Researcher: An aspartate on a helix of our target, a bacterial MerR family transcriptional regulator, has much of the starting nanobody's CDR3 gathered around it.

The target sequence is: MRGKRFLLARIREEEERQLALGELARLAETTEAMVREYCEMGLLGEEVREIGPDIRFDEGALFLVRRIEQLRIEYGVSASGAGLVLDLAARVEELEQEIRSLREALGR

The starting nanobody is: QVQLQESGGGLVQAGGSLRLSCAVSGITFSLYQLYWYRQAPGKQRELVAIIYIGGSTKYADSAKGRFTISRDNTKNTVYLQMDNLKPEDTAVYYCNARTFIRSYWGQGTQVTVSS

Structure prediction before any mutation:
Amino acid sequence: MRGKRFLLARIREEEERQLALGELARLAETTEAMVREYCEMGLLGEEVREIGPDIRFDEGALFLVRRIEQLRIEYGVSASGAGLVLDLAARVEELEQEIRSLREALGR
Amino acid sequence: QVQLQESGGGLVQAGGSLRLSCAVSGITFSLYQLYWYRQAPGKQRELVAIIYIGGSTKYADSAKGRFTISRDNTKNTVYLQMDNLKPEDTAVYYCNARTFIRSYWGQGTQVTVSS
């Protein structure tokens, strides 16, 4: 899993899309209420946990909400369960990268 | 193996400055929120500062205007610059790296501010 929603480029692209809550919900095919719940639960990161009227989301947030919705539908898990799965999947990827790096070092 | 190693603590006179560092390994550092906490003798551990993945920051009231949290993702290091130190800042300072459910702590570094 890429953490694109959490990383800002060192030089921000002016054309990077900034989504209002309603637009994010629409593009993710869910409701504003669901997106608010995800934010309050910390699923989209601590920075957006408290929603204000001017909250904006990047493409990483859209990707993440879509993944949460997919996991809920495909596996029937709760929103918190989807968050758990995604966090653990991210850790597996980190460990796989570490394994690859170690293999390269030992292959010498 | 995830490791967080604080450094930069020590003894300093009131009004002085210290810069704490926390070097992190075993994670993809740029994807973690970073925190500084402190615990004075006989007191509960308290939040000092947060730096989010996007670079925005949040401070406890006791730290505002005097402390600055920053991160360097190329060095996998989070910093706490502490200025105008006071005796009540004396504590063990801990760094903490978090995701949604995962949380990793350092062992702490002692900061002692003499009057």

How does the nanobody sit, with residues numbered sequentially along each chain?

Modeller: CDR3 meets that aspartate, the target's Asp87, and nearby leucines. CDR1 reaches the target's Arg91 and Glu94, and joins CDR2 at an acidic loop carrying Glu46 and Glu47. Every structure and outcome here is a computed prediction, with no assay behind it. Each mutant is compared with the template, the best nanobody so far.

Researcher: What happens with glycine 26 to alanine plus arginine 102 to asparagine? Gly26 makes a backbone hydrogen bond to the target's Arg91, and Arg102 forms salt bridges with its Asp87 and Glu94.

Modeller: The mutant scores below the template and has no reliable pose. Asparagine gives up the charge and alanine restricts the backbone, but their effects cannot be separated.

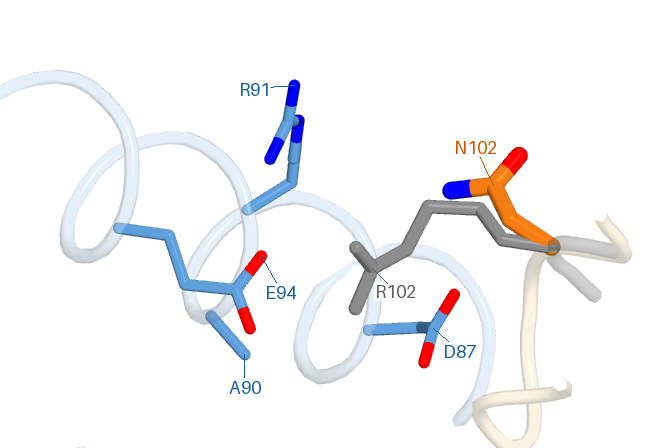
Arginine 102 to asparagine on the template's pose, with the old side chain gray, the new one orange and the target's Asp87, Arg91 and Glu94 blue. Dashes in these pictures mark polar contacts in a single prediction; only those that persist from model to model count as bonds in the text.

Researcher: And phenylalanine 100 to serine? The ring rests against the target's Gly42, Leu43, Gly83 and Asp87.

Modeller: Computed binding goes down, and the placement becomes uncertain. Glycines leave room for a ring to lie close to the backbone, and small, polar serine probably cannot fill that space.

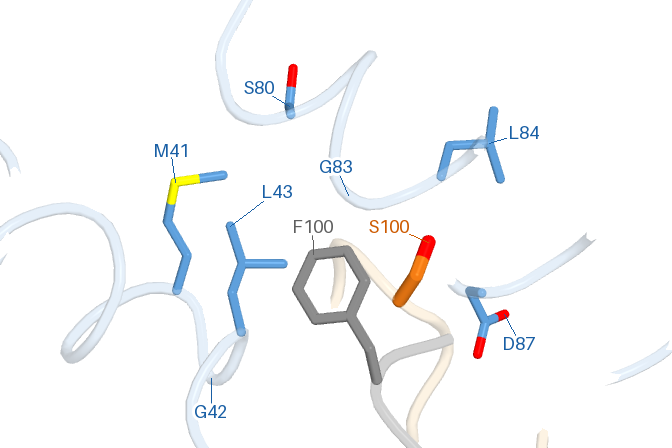
Phenylalanine 100 to serine, near the target's Gly42, Leu43, Gly83 and Asp87.

Researcher: What about isoleucine 27 to phenylalanine with isoleucine 101 to tryptophan? Ile27 grazes the target's Arg91 and Glu94, while Ile101 lies against its Leu84, Asp87 and Leu88.

Modeller: This pair underperforms in silico, with no dependable pose. Both replacements are bulkier, so either might crowd its surroundings.

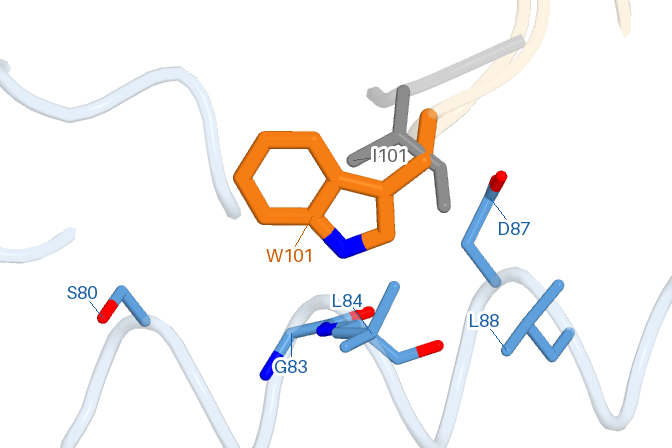
Isoleucine 101 to tryptophan on the template's pose, near the target's Leu84, Asp87 and Leu88.

Researcher: Suppose we combine tyrosine 32 to phenylalanine with isoleucine 101 to aspartate. Tyr32 hydrogen-bonds to the target's Glu94, and Ile101 has those leucine and Asp87 contacts.

Modeller: Predicted affinity decreases, and no clear pose emerges. Either could be responsible: phenylalanine lacks the bonding hydroxyl, and aspartate brings negative charge beside leucines and another aspartate.

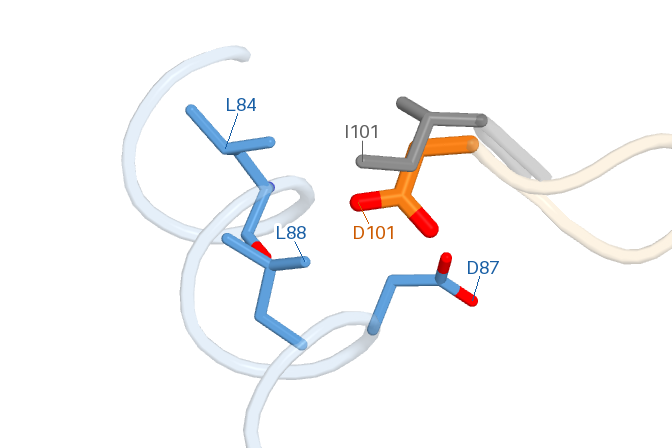
Isoleucine 101 to aspartate on the template's pose, near the target's Leu84, Asp87 and Leu88.

Researcher: How about threonine 28 to isoleucine with glutamine 33 to tryptophan? Thr28 touches the target's Glu94 and bonds to it through the backbone; Gln33 hydrogen-bonds to the backbone of its Glu46.

Modeller: Computed binding goes up sharply, and this becomes the template. The pose shifts. Ile28 keeps the backbone bond and also touches the target's Glu93, while Trp33 settles against its Leu43, Leu44, Gly45 and Leu64. The nanobody's Tyr52 moves from the target's Glu46 and Glu47 to Val48, and its Ser56 leaves Glu47. Burying more nonpolar surface plausibly helps, though neither mutation can take sole credit.

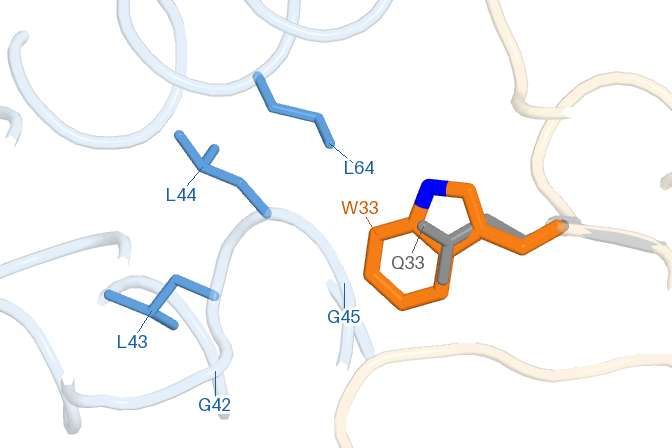
Glutamine 33 to tryptophan, with the earlier nanobody on the new pose, near the target's Leu43, Leu44, Gly45 and Leu64.

Researcher: What of tyrosine 35 to serine? Tyr35 only brushes the target's Glu46 and Glu47.

Modeller: It scores far below the template, without a trustworthy pose. Such light contacts don't explain that; perhaps the ring supports neighbouring nanobody residues.

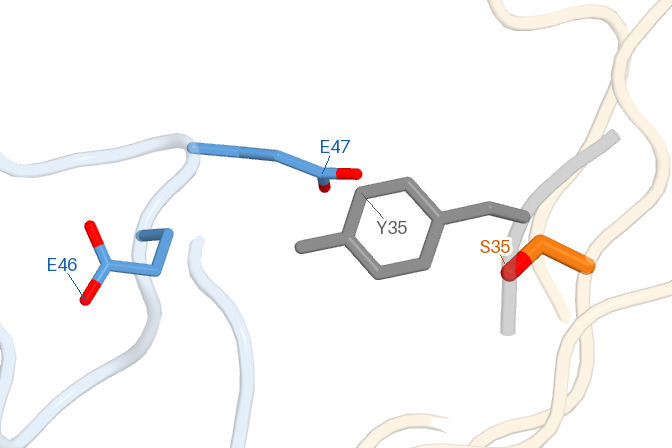
Tyrosine 35 to serine, near the target's Glu46 and Glu47.

Researcher: And serine 56 to asparagine? Ser56 now hydrogen-bonds to the target's Asp58, with its backbone contributing too.

Modeller: Predicted affinity decreases steeply, and the pose is unresolved. Asparagine can also donate hydrogen bonds, but its longer side chain may not fit where serine does.

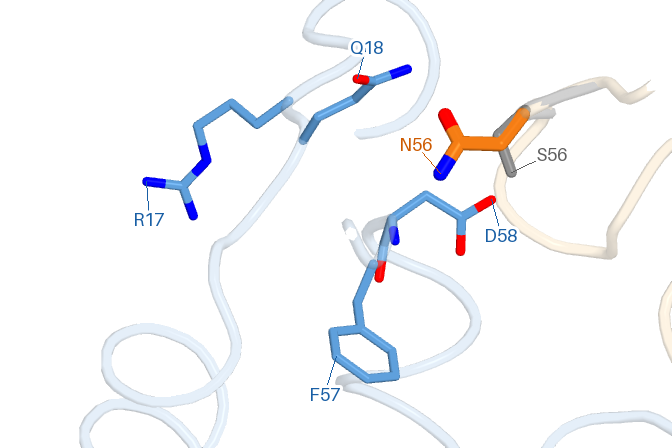
Serine 56 to asparagine on the template's pose, near the target's Gln18 and Asp58.

Researcher: What does tyrosine 32 to alanine do? Tyr32 still leans on the target's Glu94 and hydrogen-bonds to it.

Modeller: Computed binding goes down a long way, leaving no convincing pose. Alanine removes both ring and hydroxyl, which probably work together against that glutamate.

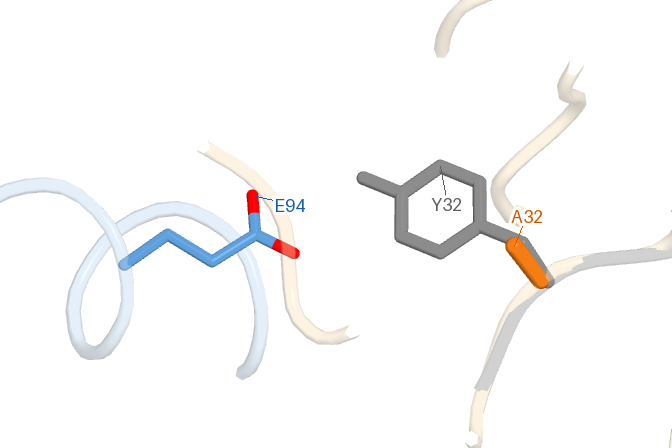
Tyrosine 32 to alanine on the template's pose, near the target's Glu94.

Researcher: Take glycine 26 to valine with isoleucine 27 to glutamine. Gly26 has its backbone bond to the target's Arg91, and Ile27 now rests on its Glu94.

Modeller: The mutant underperforms badly in silico and cannot be placed with confidence. Branched valine may strain the loop, or polar glutamine may pack less well than isoleucine.

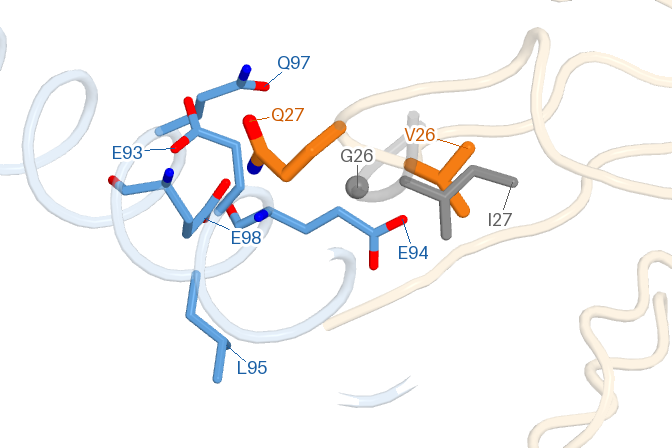
Isoleucine 27 to glutamine and glycine 26 to valine on the template's pose, near the target's Glu94 and Glu98.

Researcher: And glycine 54 to alanine with tyrosine 104 to phenylalanine? Gly54 skims the target's Asp58 and Gly60, and Tyr104 hardly reaches its Arg91.

Modeller: Predicted affinity decreases greatly, with no reliable pose. The contacts offer little explanation, although glycine can adopt turn shapes that even alanine resists.

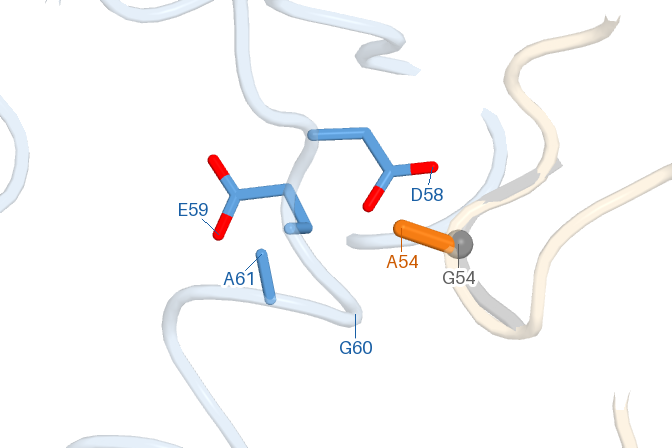
Glycine 54 to alanine on the template's pose, near the target's Asp58 and Gly60.

Researcher: What about tyrosine 52 to serine? The ring sits against the target's Val48.

Modeller: This mutant outperforms the template in silico and replaces it. Ser52 hydrogen-bonds to the target's Asp58. The nanobody's Trp33 loses the target's Leu43 but gains a hydrogen bond to Glu47, and its Tyr35 now rests on Glu46. A short hydroxyl side chain seems to suit the aspartate and may let the acidic loop settle closer.

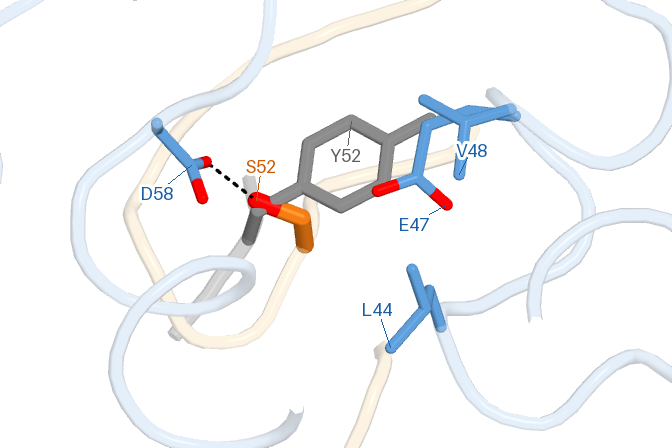
Tyrosine 52 to serine, near the target's Glu47, Val48 and Asp58.

Researcher: Consider isoleucine 28 to threonine with tryptophan 33 to asparagine. Ile28 touches the target's Leu8, Glu93 and Glu94; Trp33 covers its Leu44, Gly45 and Leu64 and bonds to Glu47.

Modeller: Computed binding goes down heavily, and the pose is uncertain. Both side chains become smaller and more polar, so lost nonpolar packing is a likely cause, though we cannot apportion it.

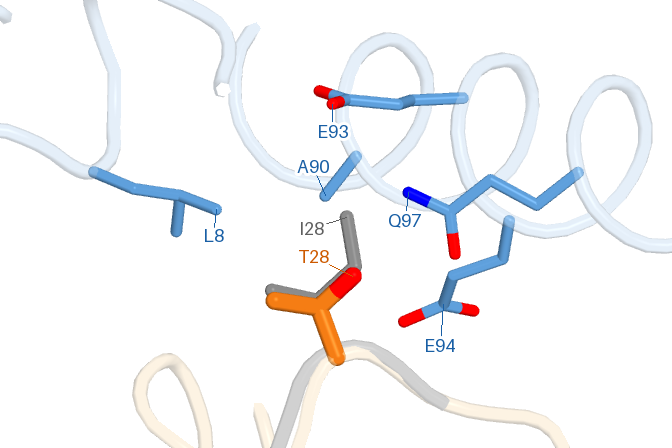
Isoleucine 28 to threonine on the template's pose, near the target's Leu8, Glu93 and Glu94.

Researcher: How does glycine 55 to isoleucine fare with tyrosine 104 to proline? Gly55 grazes the target's Asp58, and Tyr104 its Arg91.

Modeller: The pair scores far below the template. Ile55 makes a backbone hydrogen bond to the target's Asp58, Pro104 has no consistent contact, and the nanobody's Phe100 loses the target's Gly42 while gaining Asp87. Those changes hardly explain the drop; either mutation could distort its loop.

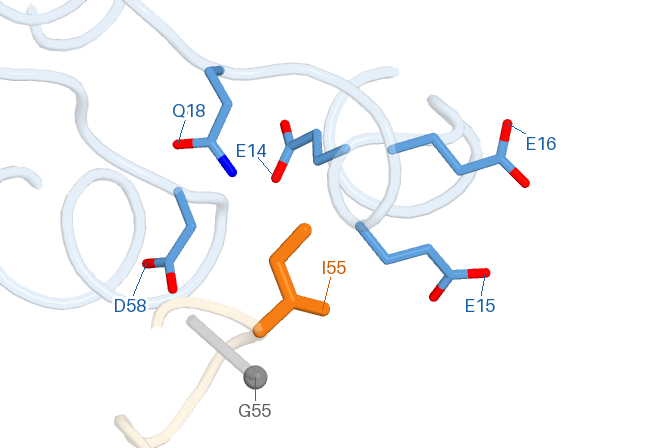
Glycine 55 to isoleucine, near the target's Glu15, Gln18 and Asp58.

Researcher: And isoleucine 53 to tyrosine with arginine 102 to leucine? Ile53 lies on the target's Gly60 and Leu64. Arg102 bridges to its Asp87 and Glu94, close to the like-charged Arg91.

Modeller: Predicted affinity is essentially unchanged, so the template stays. Tyr53 keeps those contacts, reaches the target's Ile11 and hydrogen-bonds to the backbone of Gly60. Leu102 simply rests on the target's Asp87. The salt bridges are dispensable in this pairing, perhaps offset by the tyrosine or by relief of repulsion from Arg91.

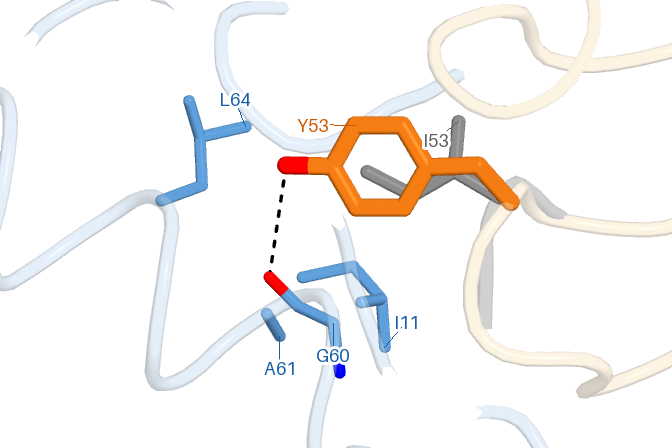
Isoleucine 53 to tyrosine, near the target's Ile11, Gly60 and Leu64.

Researcher: What happens with glycine 54 to tyrosine? Gly54 lightly touches the target's Ile11, Asp58 and Gly60.

Modeller: It underperforms by a wide margin in silico, with no dependable pose. The turn may need glycine's flexibility, or lack room for a side chain.

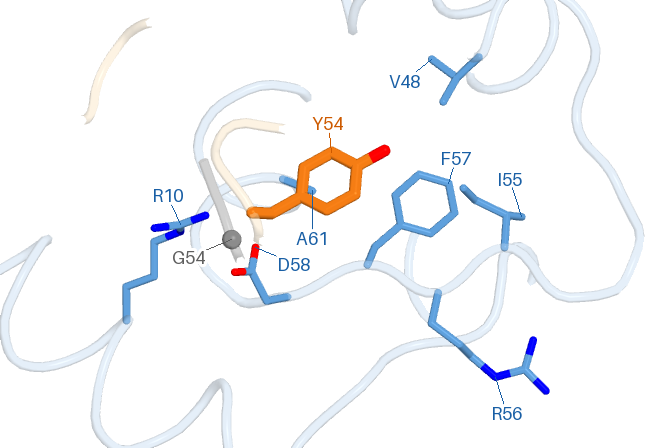
Glycine 54 to tyrosine, near the target's Phe57, Asp58 and Ala61.

Researcher: And glycine 54 to asparagine with arginine 102 to tyrosine? Gly54 has those light contacts, and Arg102 its salt bridges to the target's Asp87 and Glu94.

Modeller: Computed binding goes down sharply, and no clear pose appears. Since leucine was tolerated at 102 in another pairing, I suspect position 54, but this mutant cannot settle it.

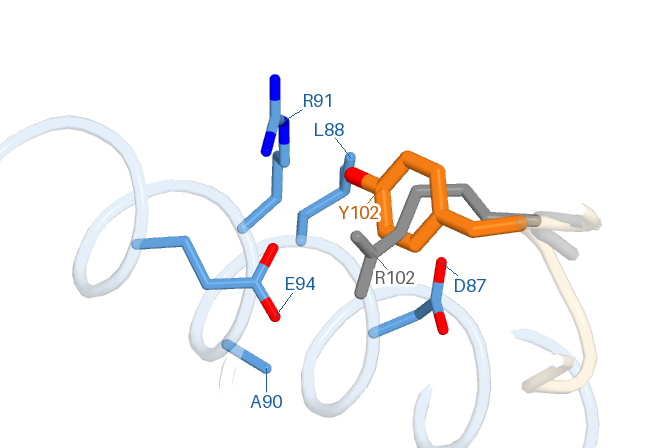
Arginine 102 to tyrosine on the template's pose, near the target's Asp87, Arg91 and Glu94.

Researcher: What about glycine 54 to asparagine alone, where it skims the target's Ile11, Asp58 and Gly60?

Modeller: It scores far below the template, again without a reliable pose, so this mutation suffices for a large loss. Asparagine often replaces glycine in turns, which suggests space may be the constraint.

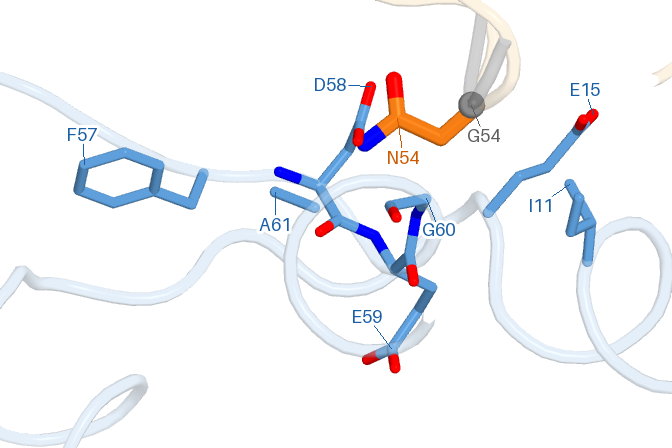
Glycine 54 to asparagine on the template's pose, near the target's Ile11, Asp58 and Gly60.

Researcher: And glycine 54 to serine, beside those same target residues?

Modeller: Predicted affinity decreases steeply, and the placement is uncertain. Even a small side chain seems to disturb the turn or its approach to the target.

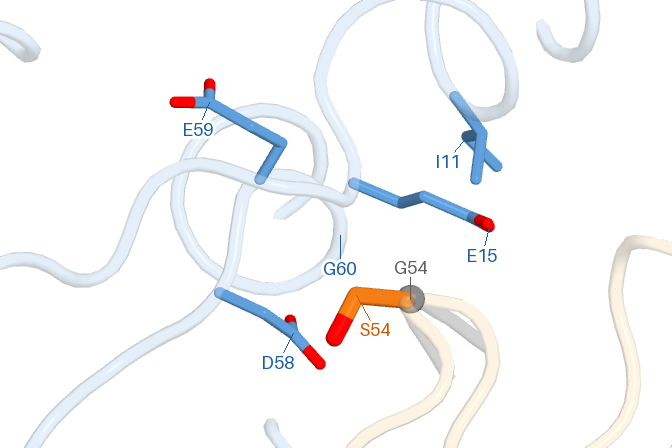
Glycine 54 to serine on the template's pose, near the target's Ile11, Asp58 and Gly60.

Researcher: What does tyrosine 32 to arginine do, given Tyr32's packing and hydrogen bond with the target's Glu94?

Modeller: Computed binding goes down substantially. Arg32 forms a salt bridge with the target's Glu94, but the nanobody's Arg102 loses its bridge to Asp87, and its Trp33 loses the bond to Glu47. Charge pairing apparently cannot replace the way tyrosine fits here.

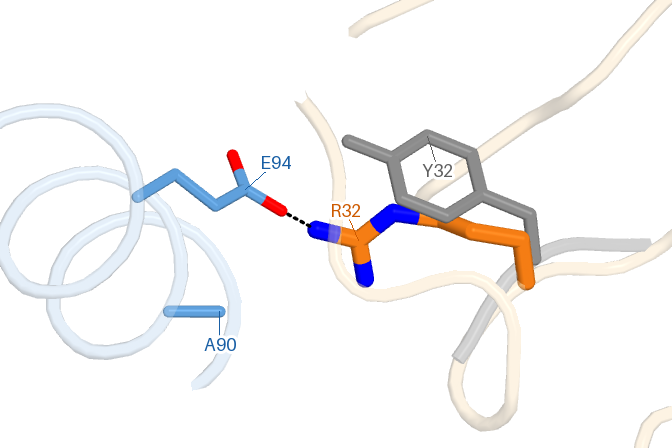
Tyrosine 32 to arginine, near the target's Ala90 and Glu94.

Researcher: Which design comes out best?

Modeller: The template carrying threonine 28 to isoleucine, glutamine 33 to tryptophan and tyrosine 52 to serine. It scores far above the starting nanobody, and its predicted interface is moderately confident.

Its sequence is: QVQLQESGGGLVQAGGSLRLSCAVSGIIFSLYWLYWYRQAPGKQRELVAIISIGGSTKYADSAKGRFTISRDNTKNTVYLQMDNLKPEDTAVYYCNARTFIRSYWGQGTQVTVSS

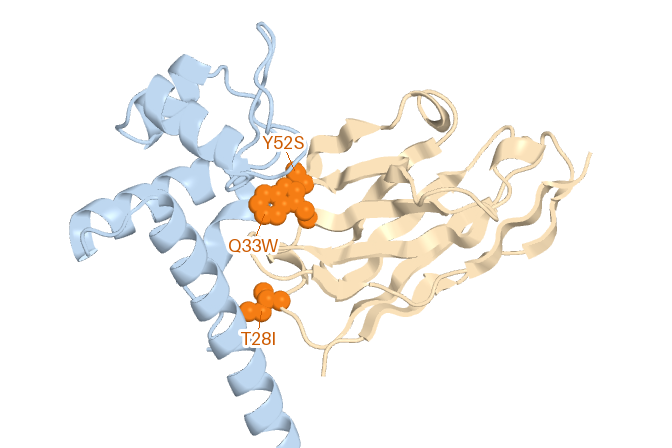
The final complex, with the target pale blue, the nanobody pale orange and the side chains that differ from the start as orange spheres.

Researcher: So what does this target want from a binder?

Modeller: The predictions favor nonpolar packing combined with well-placed hydrogen bonds to the target's acidic residues. In CDR1, that means Ile28 near the target's Leu8 and Glu94 together with Trp33 against its Leu44 and Leu64, plus Tyr32 bonding to Glu94 and Tyr35 beside Glu46. In CDR2, they favor short hydroxyl side chains at 52 and 56 for the target's Asp58, with glycine at 54. In CDR3, they favor a ring at 100 over the target's Gly42 and Gly83 and, on evidence from paired mutations only, isoleucine at 101 against its Leu84. Positions 53 and 102 show some latitude when changed together.

They argue against adding a side chain at 54, shrinking the rings at 32, 35 or 100, lengthening Ser56, and trading Tyr32 for a positive charge just because the target is acidic.